# Swaps in a minibinder against an FCD domain-containing protein

The target is an FCD domain-containing protein from Actinomycetes.

Target sequence: MAVRIRDALDPLLIEDALEHCSRAGLAQMRADIRCMATAVEAQDPVAFVRSNWQLHASIARISPNELLRSVYLSLLDVVEVHTASVQPSLEMPLNEYIRSRLDLHRDLVEAVGRAGAPEARRLIKEHAVAGESARLVG

Starting minibinder: GRPGTGAGRRRRRRRNRDILETLAVAFFTLAEMIDEAETLDELEDLEYVFAVLRALTDRVLAKLQEPELERAYARHKANVGRRIAAQRAALA

A model of the two together, with the target as the first chain:
Amino acid sequence: MAVRIRDALDPLLIEDALEHCSRAGLAQMRADIRCMATAVEAQDPVAFVRSNWQLHASIARISPNELLRSVYLSLLDVVEVHTASVQPSLEMPLNEYIRSRLDLHRDLVEAVGRAGAPEARRLIKEHAVAGESARLVG
Amino acid sequence: GRPGTGAGRRRRRRRNRDILETLAVAFFTLAEMIDEAETLDELEDLEYVFAVLRALTDRVLAKLQEPELERAYARHKANVGRRIAAQRAALA
């Protein structure tokens, strides 16, 4: 639901991350990725959702645009409150889905960390499309 | 760039315009989601999202002070408002 609006804003946050990412910001995003990986290994989708949202929040916190950051974080709060009661409609096994999401997010974080702007922009678009395809195909 | 420099001012203006372009897409997406809402609870969540996006839009418009953009985004906001009213009536 609010995920579609979050997805629309993601490219703005990625542009800020590409420009403003510090070593500390990258370290936090990598820690969030490790939490996501742990959730995948444990086959724990609740932990996966929480760590995924933590990663999105960490990305947003890099932005120096206080208003954009505040709006994005507010949208994340709405998504978190309501996602616990919503399960994605999937045609593939849940473990395969969350593993593919992990891989995509890990690649995105690393692209931001090396200032690989074309790759980061491609990945954030793929992030939105892959999420929609899983829902639509279900 | 630093606030007040020519280069910094042009960068911030371009950034604000990019934000508005994204918000136009977001308002269109929001209107579609409102039409698809099946419960009043879902609609209330979308109304909150509208309020949050409107706040950002209004602040960015205030920085740009371009009347044609103000009129265009007034139309976007009015469209979403009409969709909310229509969907609320349908779900009542």
């Amino acid at each position: 639901m609010a995920v579609r609006i979050r997805d629309a804003l993601d490219p703005l946050l990625i542009e800020d991350a590409l420009e403003h990412c510090s070593r500390a910001g990258l370290a936090q995003m990598r820690a969030d990725i490790r939490c996501m990986a742990t959730a995948v290994e444990a086959q724990d989708p609740v932990a996966f959702v929480r760590s995924n949202w933590q990663l999105h929040a960490s990305i947003a916190r890099i932005s120096p645009n206080e208003l954009l950051r505040s709006v994005y974080l507010s949208l994340l709060d709405v998504v978190e409150v309501h996602t616990a009661s919503v399960q994605p409609s999937l045609e593939m096994p849940l473990n395969e889905y969350i593993r593919s999401r992990l891989d995509l997010h890990r690649d995105l974080v690393e692209a931001v960390g090396r200032a690989g702007a074309p790759e980061a922009r491609r990945l954030i678009k793929e992030h939105a499309v892959a999420g929609e395809s899983a829902r639509l195909v279900g | 760039g630093r606030p007040g420099t020519g280069a910094g001012r042009r960068r911030r203006r371009r950034r604000n315009r990019d934000i508005l372009e994204t918000l136009a897409v977001a308002f269109f997406t929001l209107a579609e989601m409102i039409d698809e809402a099946e419960t009043l609870d879902e609609l209330e969540d979308l109304e909150y999202v509208f309020a949050v996006l409107r706040a950002l839009t209004d602040r960015v418009l205030a920085k740009l002070q371009e009347p044609e953009l103000e009129r265009a985004y007034a139309r976007h906001k009015a469209n979403v408002g009409r969709r909310i009213a229509a969907q609320r009536a349908a779900l009542a």

Every structure and outcome here is a computed prediction, and nothing comes from a binding measurement.

Trial 1. A first look at L53->I suggests it hurts predicted binding. In the starting design, our parent, L53 sits on the binder's second helix against target I5. Isoleucine is just as hydrophobic but branches closer to the backbone, which may spoil the fit. The variant has no reliable docking to check that against, and the parent stays.

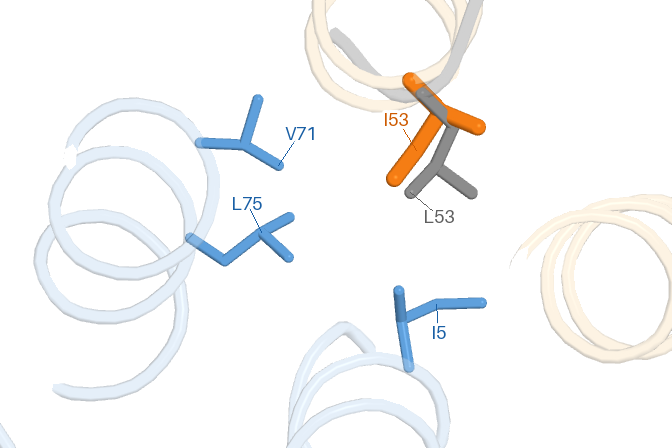
L53->I with target I5, V71 and L75, showing the old side chain in gray, the new one in orange and target residues in blue. In every panel, a dashed line is a polar contact in that particular model; only those that persist from model to model count as bonds in the text.

Trial 2. If you make E42->W and D45->N, predicted binding drops sharply. On the parent's second helix, E42 rests against target M1, while D45 contacts and hydrogen-bonds to target H82. The variant cannot be placed with confidence, so the bulky indole and the loss of two negative charges both remain suspects.

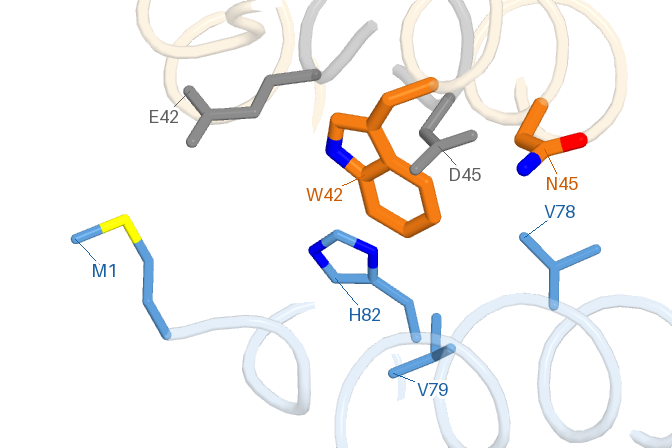
E42->W and D45->N with target M1, V78, V79 and H82.

Trial 3. For R59->G, the computed verdict is beneficial. The arginine, on the second helix, lies against target L67, whereas glycine only grazes it. The contacts don't explain the gain, though a long charged side chain may be an awkward neighbor for leucine. This variant becomes the parent.

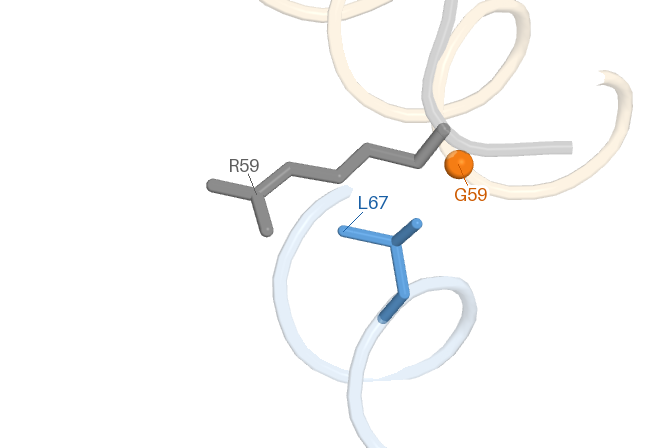
R59->G beside target L67.

Trial 4. With R15->N and V49->K, the binder is predicted to bind less tightly. On the first helix, R15 forms salt bridges with target D16 and E19; on the second, V49 meets target I5 and L75. The variant docks differently, putting N15 against target L12 and K49 against M1. Losing the bridges or introducing a charge among hydrophobic residues could each be responsible.

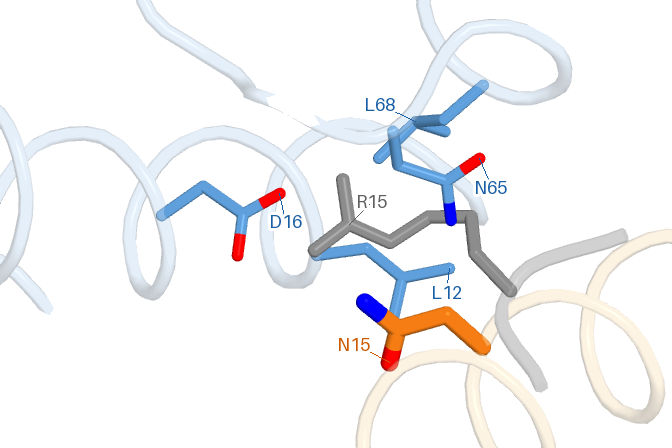
R15->N with target L12, D16, N65 and L68, the old binder overlaid on the new pose.

Trial 5. E36->D with V49->A likely makes a poorer binder than the parent, by prediction. First-helix E36 only brushes target R4, and D36 finds no steady partner. A49 meets target M1 instead of I5 and L75. The binder shifts, its I19 moving from target L12 to L67 and its T29 leaving R4. Alanine may be too small here, but its effect isn't isolated.

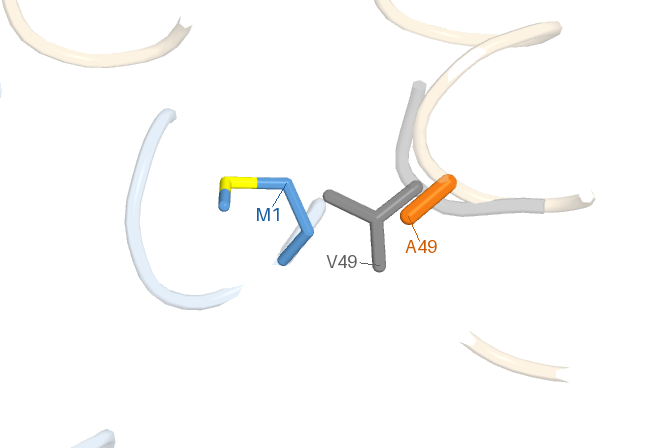
V49->A with target M1, the old binder overlaid on the new pose.

Trial 6. With Y48->T and V52->D, the modelled binder holds the target far less firmly. These second-helix residues cover a largely nonpolar patch, Y48 on target V78 and V52 on V71, S74 and L75. No dependable pose emerges for the variant. Burying a carboxylate there is probably costly, and removing the aromatic ring may add to it.

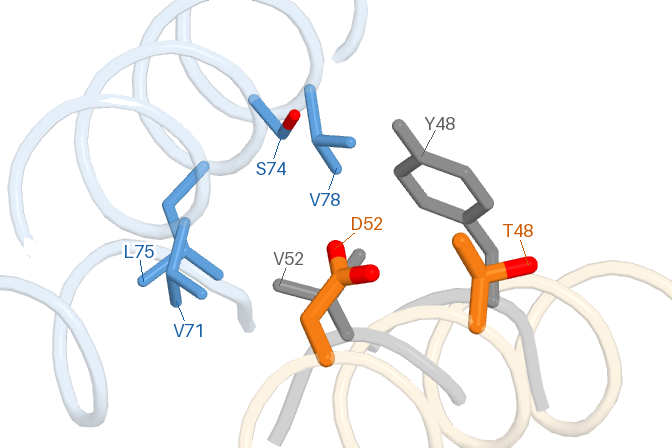
Y48->T and V52->D with target V71, S74, L75 and V78.

Trial 7. A quick pass on M33->A says it hurts predicted binding. From the first helix, M33 reaches target M1, R4 and I5, while alanine keeps only M1. New contacts from binder D45 to target V78 and from Y48 to S74 evidently don't compensate. Since this swap comes alone, methionine's long hydrophobic reach seems to matter.

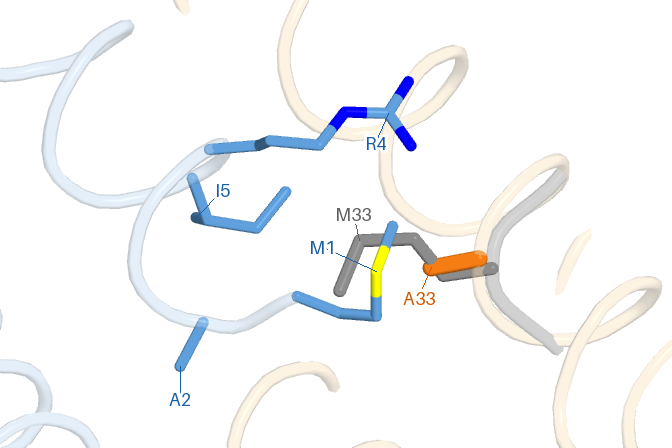
M33->A with target M1, A2, R4 and I5.

Trial 8. Make L30->R and A55->Q, and computed binding goes down a long way. Both parent residues make only glancing contact, first-helix L30 with target I5 and second-helix A55 with L67. The variant's placement is uncertain, so contacts can't account for the drop. Arginine might sit badly near I5 or disturb the binder's own packing.

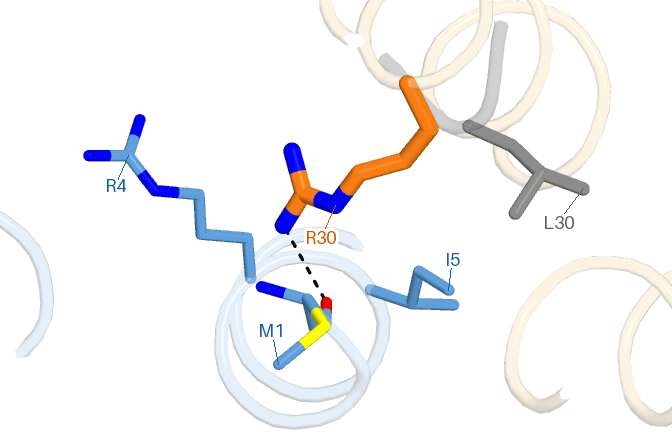
L30->R with target M1, R4 and I5.

Trial 9. The prediction for D45->F with L56->M comes back detrimental. On the second helix, position 45 moves from target M1 to S74 and L75. Position 56 keeps target L68 but trades L67 and V71 for L12. As the binder shifts, R11 loses its salt bridge to target E19, M33 leaves R4 and Y48 leaves V78. The new hydrophobic contacts apparently don't repay those losses.

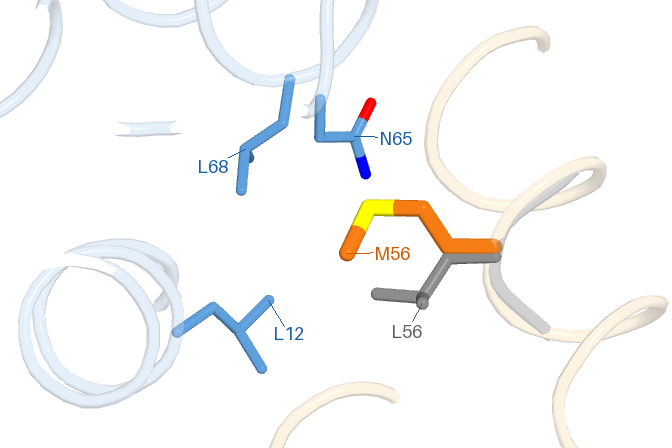
L56->M with target L12, N65 and L68, the old binder overlaid on the new pose.

Trial 10. With R11->K and G59->Q, the modelled binder appears to bind less tightly. On the first helix, lysine preserves the salt bridge to target E19. Q59 restores fuller contact with target L67, while binder V52 loses target L75. That fits trial 3, where a long polar side chain at 59 also does worse than glycine, though the lysine may contribute. The parent still carries only R59->G.

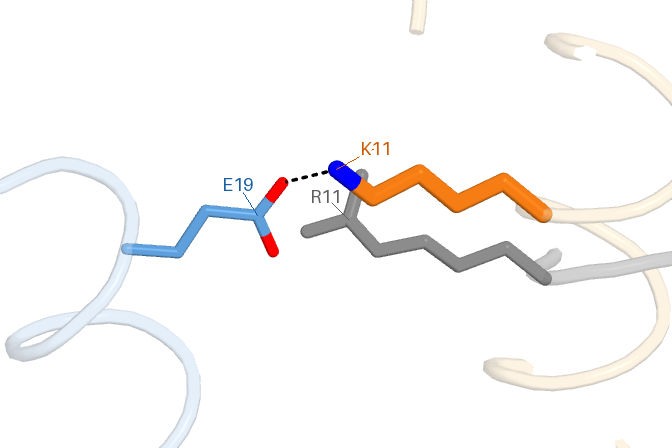
R11->K beside target E19.

Trial 11. V49->I with L61->A gives what is expected to be a far better binder than the parent. I49 contacts target M1 and A2, where valine meets I5 and L75; farther along the second helix, neither L61 nor A61 has a steady target contact. The pose shifts, and binder R14 takes over from R11 in pairing with target E19. Binder D18 gains a backbone hydrogen bond with target N65, I19 moves from target L12 to L67, and R15 loses target D16. The larger hydrophobe may reseat the binder, but A61 could act indirectly, so neither gets sole credit. Both swaps enter the parent.

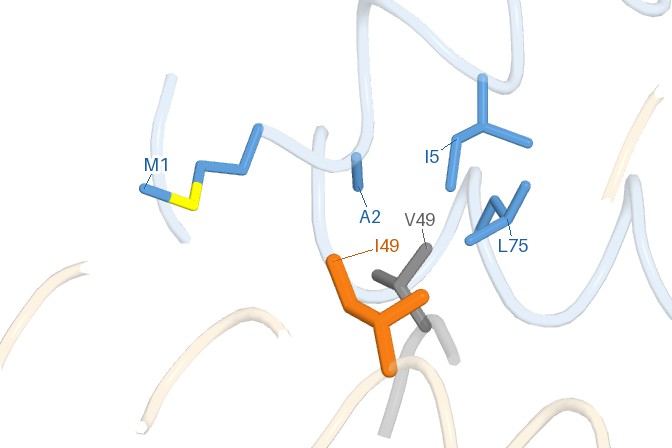
V49->I with target M1, A2, I5 and L75.

Trial 12. With T29->W and M33->Q, the binder is predicted to hold the target less firmly. On the first helix, W29 keeps threonine's contacts with target R4, I5 and A8, adds M1 and V3, and hydrogen-bonds to the V3 backbone. But Q33 merely skims target M1 and V3, giving up methionine's packing, and binder E32 and E36 lose their salt bridges to target R4. Those losses together may outweigh whatever the indole adds.

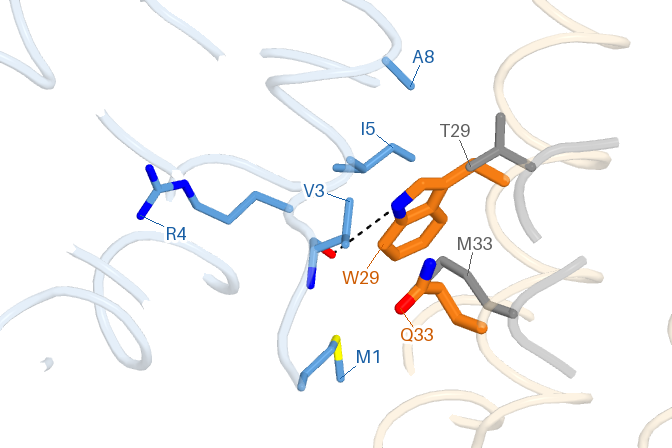
T29->W and M33->Q with target M1, V3, R4, I5 and A8.

Trial 13. A pass on M33->D indicates that it badly hurts predicted binding. Aspartate forms a salt bridge with target R4, but methionine's packing against M1, R4 and I5 is gone and the binder adopts another pose. Taken with alanine and glutamine, this suggests that position 33 needs nonpolar bulk more than a charge partner for R4.

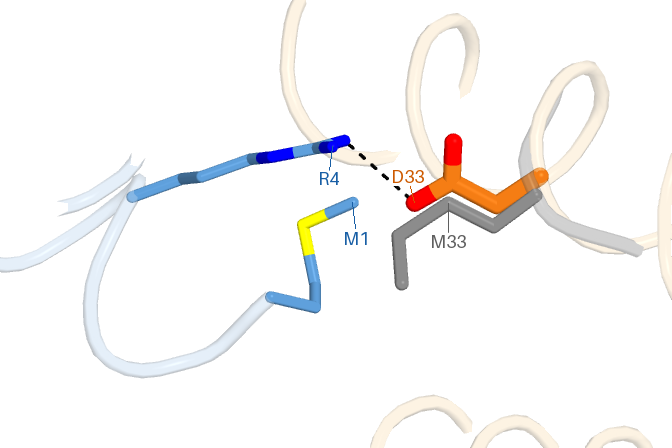
M33->D with target M1 and R4, the old binder overlaid on the new pose.

Trial 14. If you make E32->D and L46->Y, predicted binding stays about where it is. The shorter acid on the first helix loses its salt bridge and only brushes target R4. On the second helix, Y46 scarcely meets target M1, which leucine lies against, and binder E42 loses M1 too. These contacts seem dispensable here, but neither swap is kept.

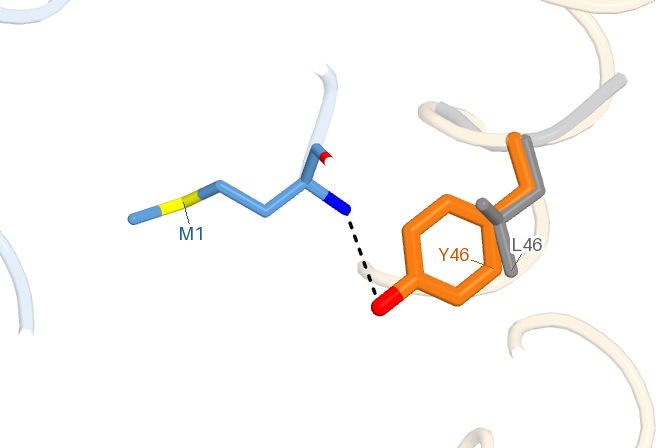
L46->Y beside target M1.

Trial 15. For I19->V, the computed verdict is inconsequential. Either first-helix side chain sits against target L67, so isoleucine's extra carbon seems to add little. The parent keeps I19.

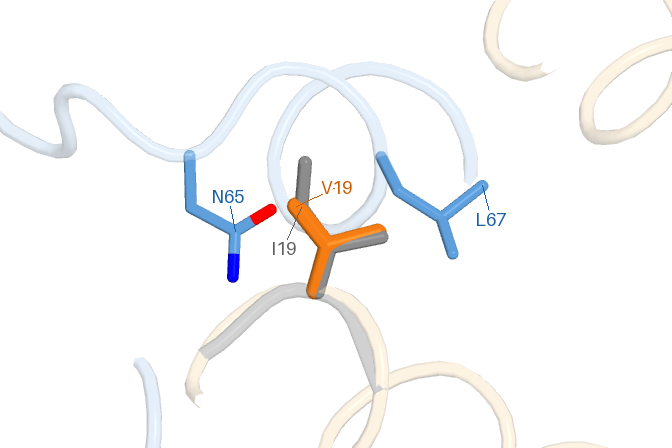
I19->V with target N65 and L67.

Trial 16. With T22->F, the binder is expected to bind less tightly. First-helix T22 hydrogen-bonds to target N65 and nestles against L67 and L68. Phenylalanine adds target L9 and V71 but cannot make that bond. Binder I49 gains target I5 and T57 gains L67, yet I19 and L23 lose L67 and T29 loses R4. The ring may displace its neighbors at a site better suited to a small hydroxyl-bearing residue.

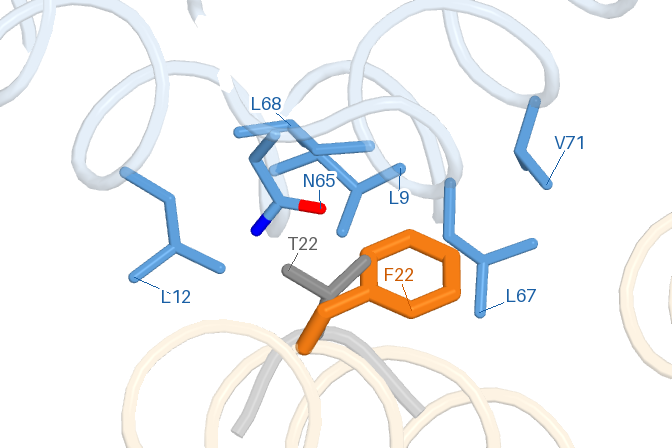
T22->F with target L9, L12, N65, L67, L68 and V71.

Trial 17. With D18->S and V60->Y, the modelled binder holds the target about as firmly. On the first helix, serine removes a negative charge close to target D16 and keeps the backbone hydrogen bond with N65. On the second, tyrosine meets target E66 and L67 as valine does, while binder I19 loses L67. The effects may be small or may cancel, and the parent stays.

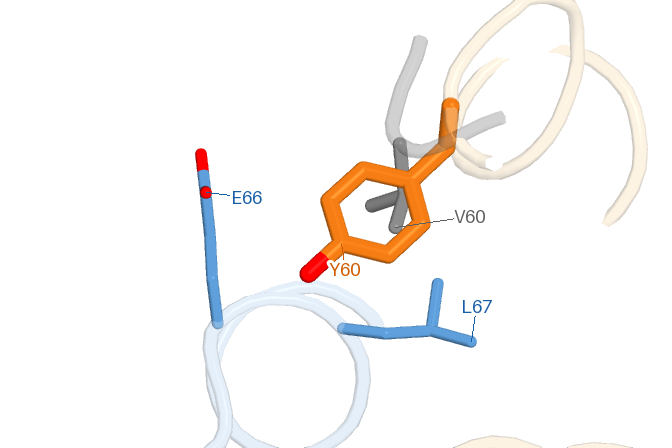
V60->Y with target E66 and L67.

The best design is the one from trial 11, carrying V49->I, R59->G and L61->A. It is predicted to bind far better than the start, with a confidently modelled interface.

Final sequence: GRPGTGAGRRRRRRRNRDILETLAVAFFTLAEMIDEAETLDELEDLEYIFAVLRALTDGVAAKLQEPELERAYARHKANVGRRIAAQRAALA

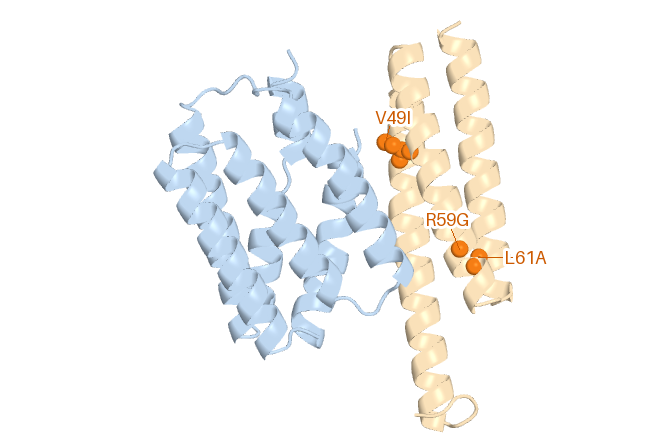
The whole final complex, with the target in pale blue, the binder in pale orange and side chains that differ from the start as orange spheres.

Against this target, the predictions favor a hydrophobic face across two helices, edged with charge. Around target M1, A2 and I5, they prefer a long nonpolar side chain at binder 33 and an aliphatic one at 49, with isoleucine best when accompanied by A61. Around target N65, L67 and V71, they favor a small hydrogen-bonding threonine at binder 22, leucine over isoleucine at 53 and glycine at 59, while isoleucine and valine both serve at 19. Paired swaps argue more tentatively for keeping binder T29, L30, Y48, V52 and L56. At the edges, binder R14 pairs with target E19, E32 and E36 with target R4, and K63 with target E66, although the E32 bridge appears expendable.

The predictions disfavor a short or polar residue at binder 33 and a bulky ring at 22. With less certainty, they also disfavor tryptophan at 29 and charges at the hydrophobic positions 30, 49 and 52. An added contact seems worth little when it comes at the expense of the packing around it.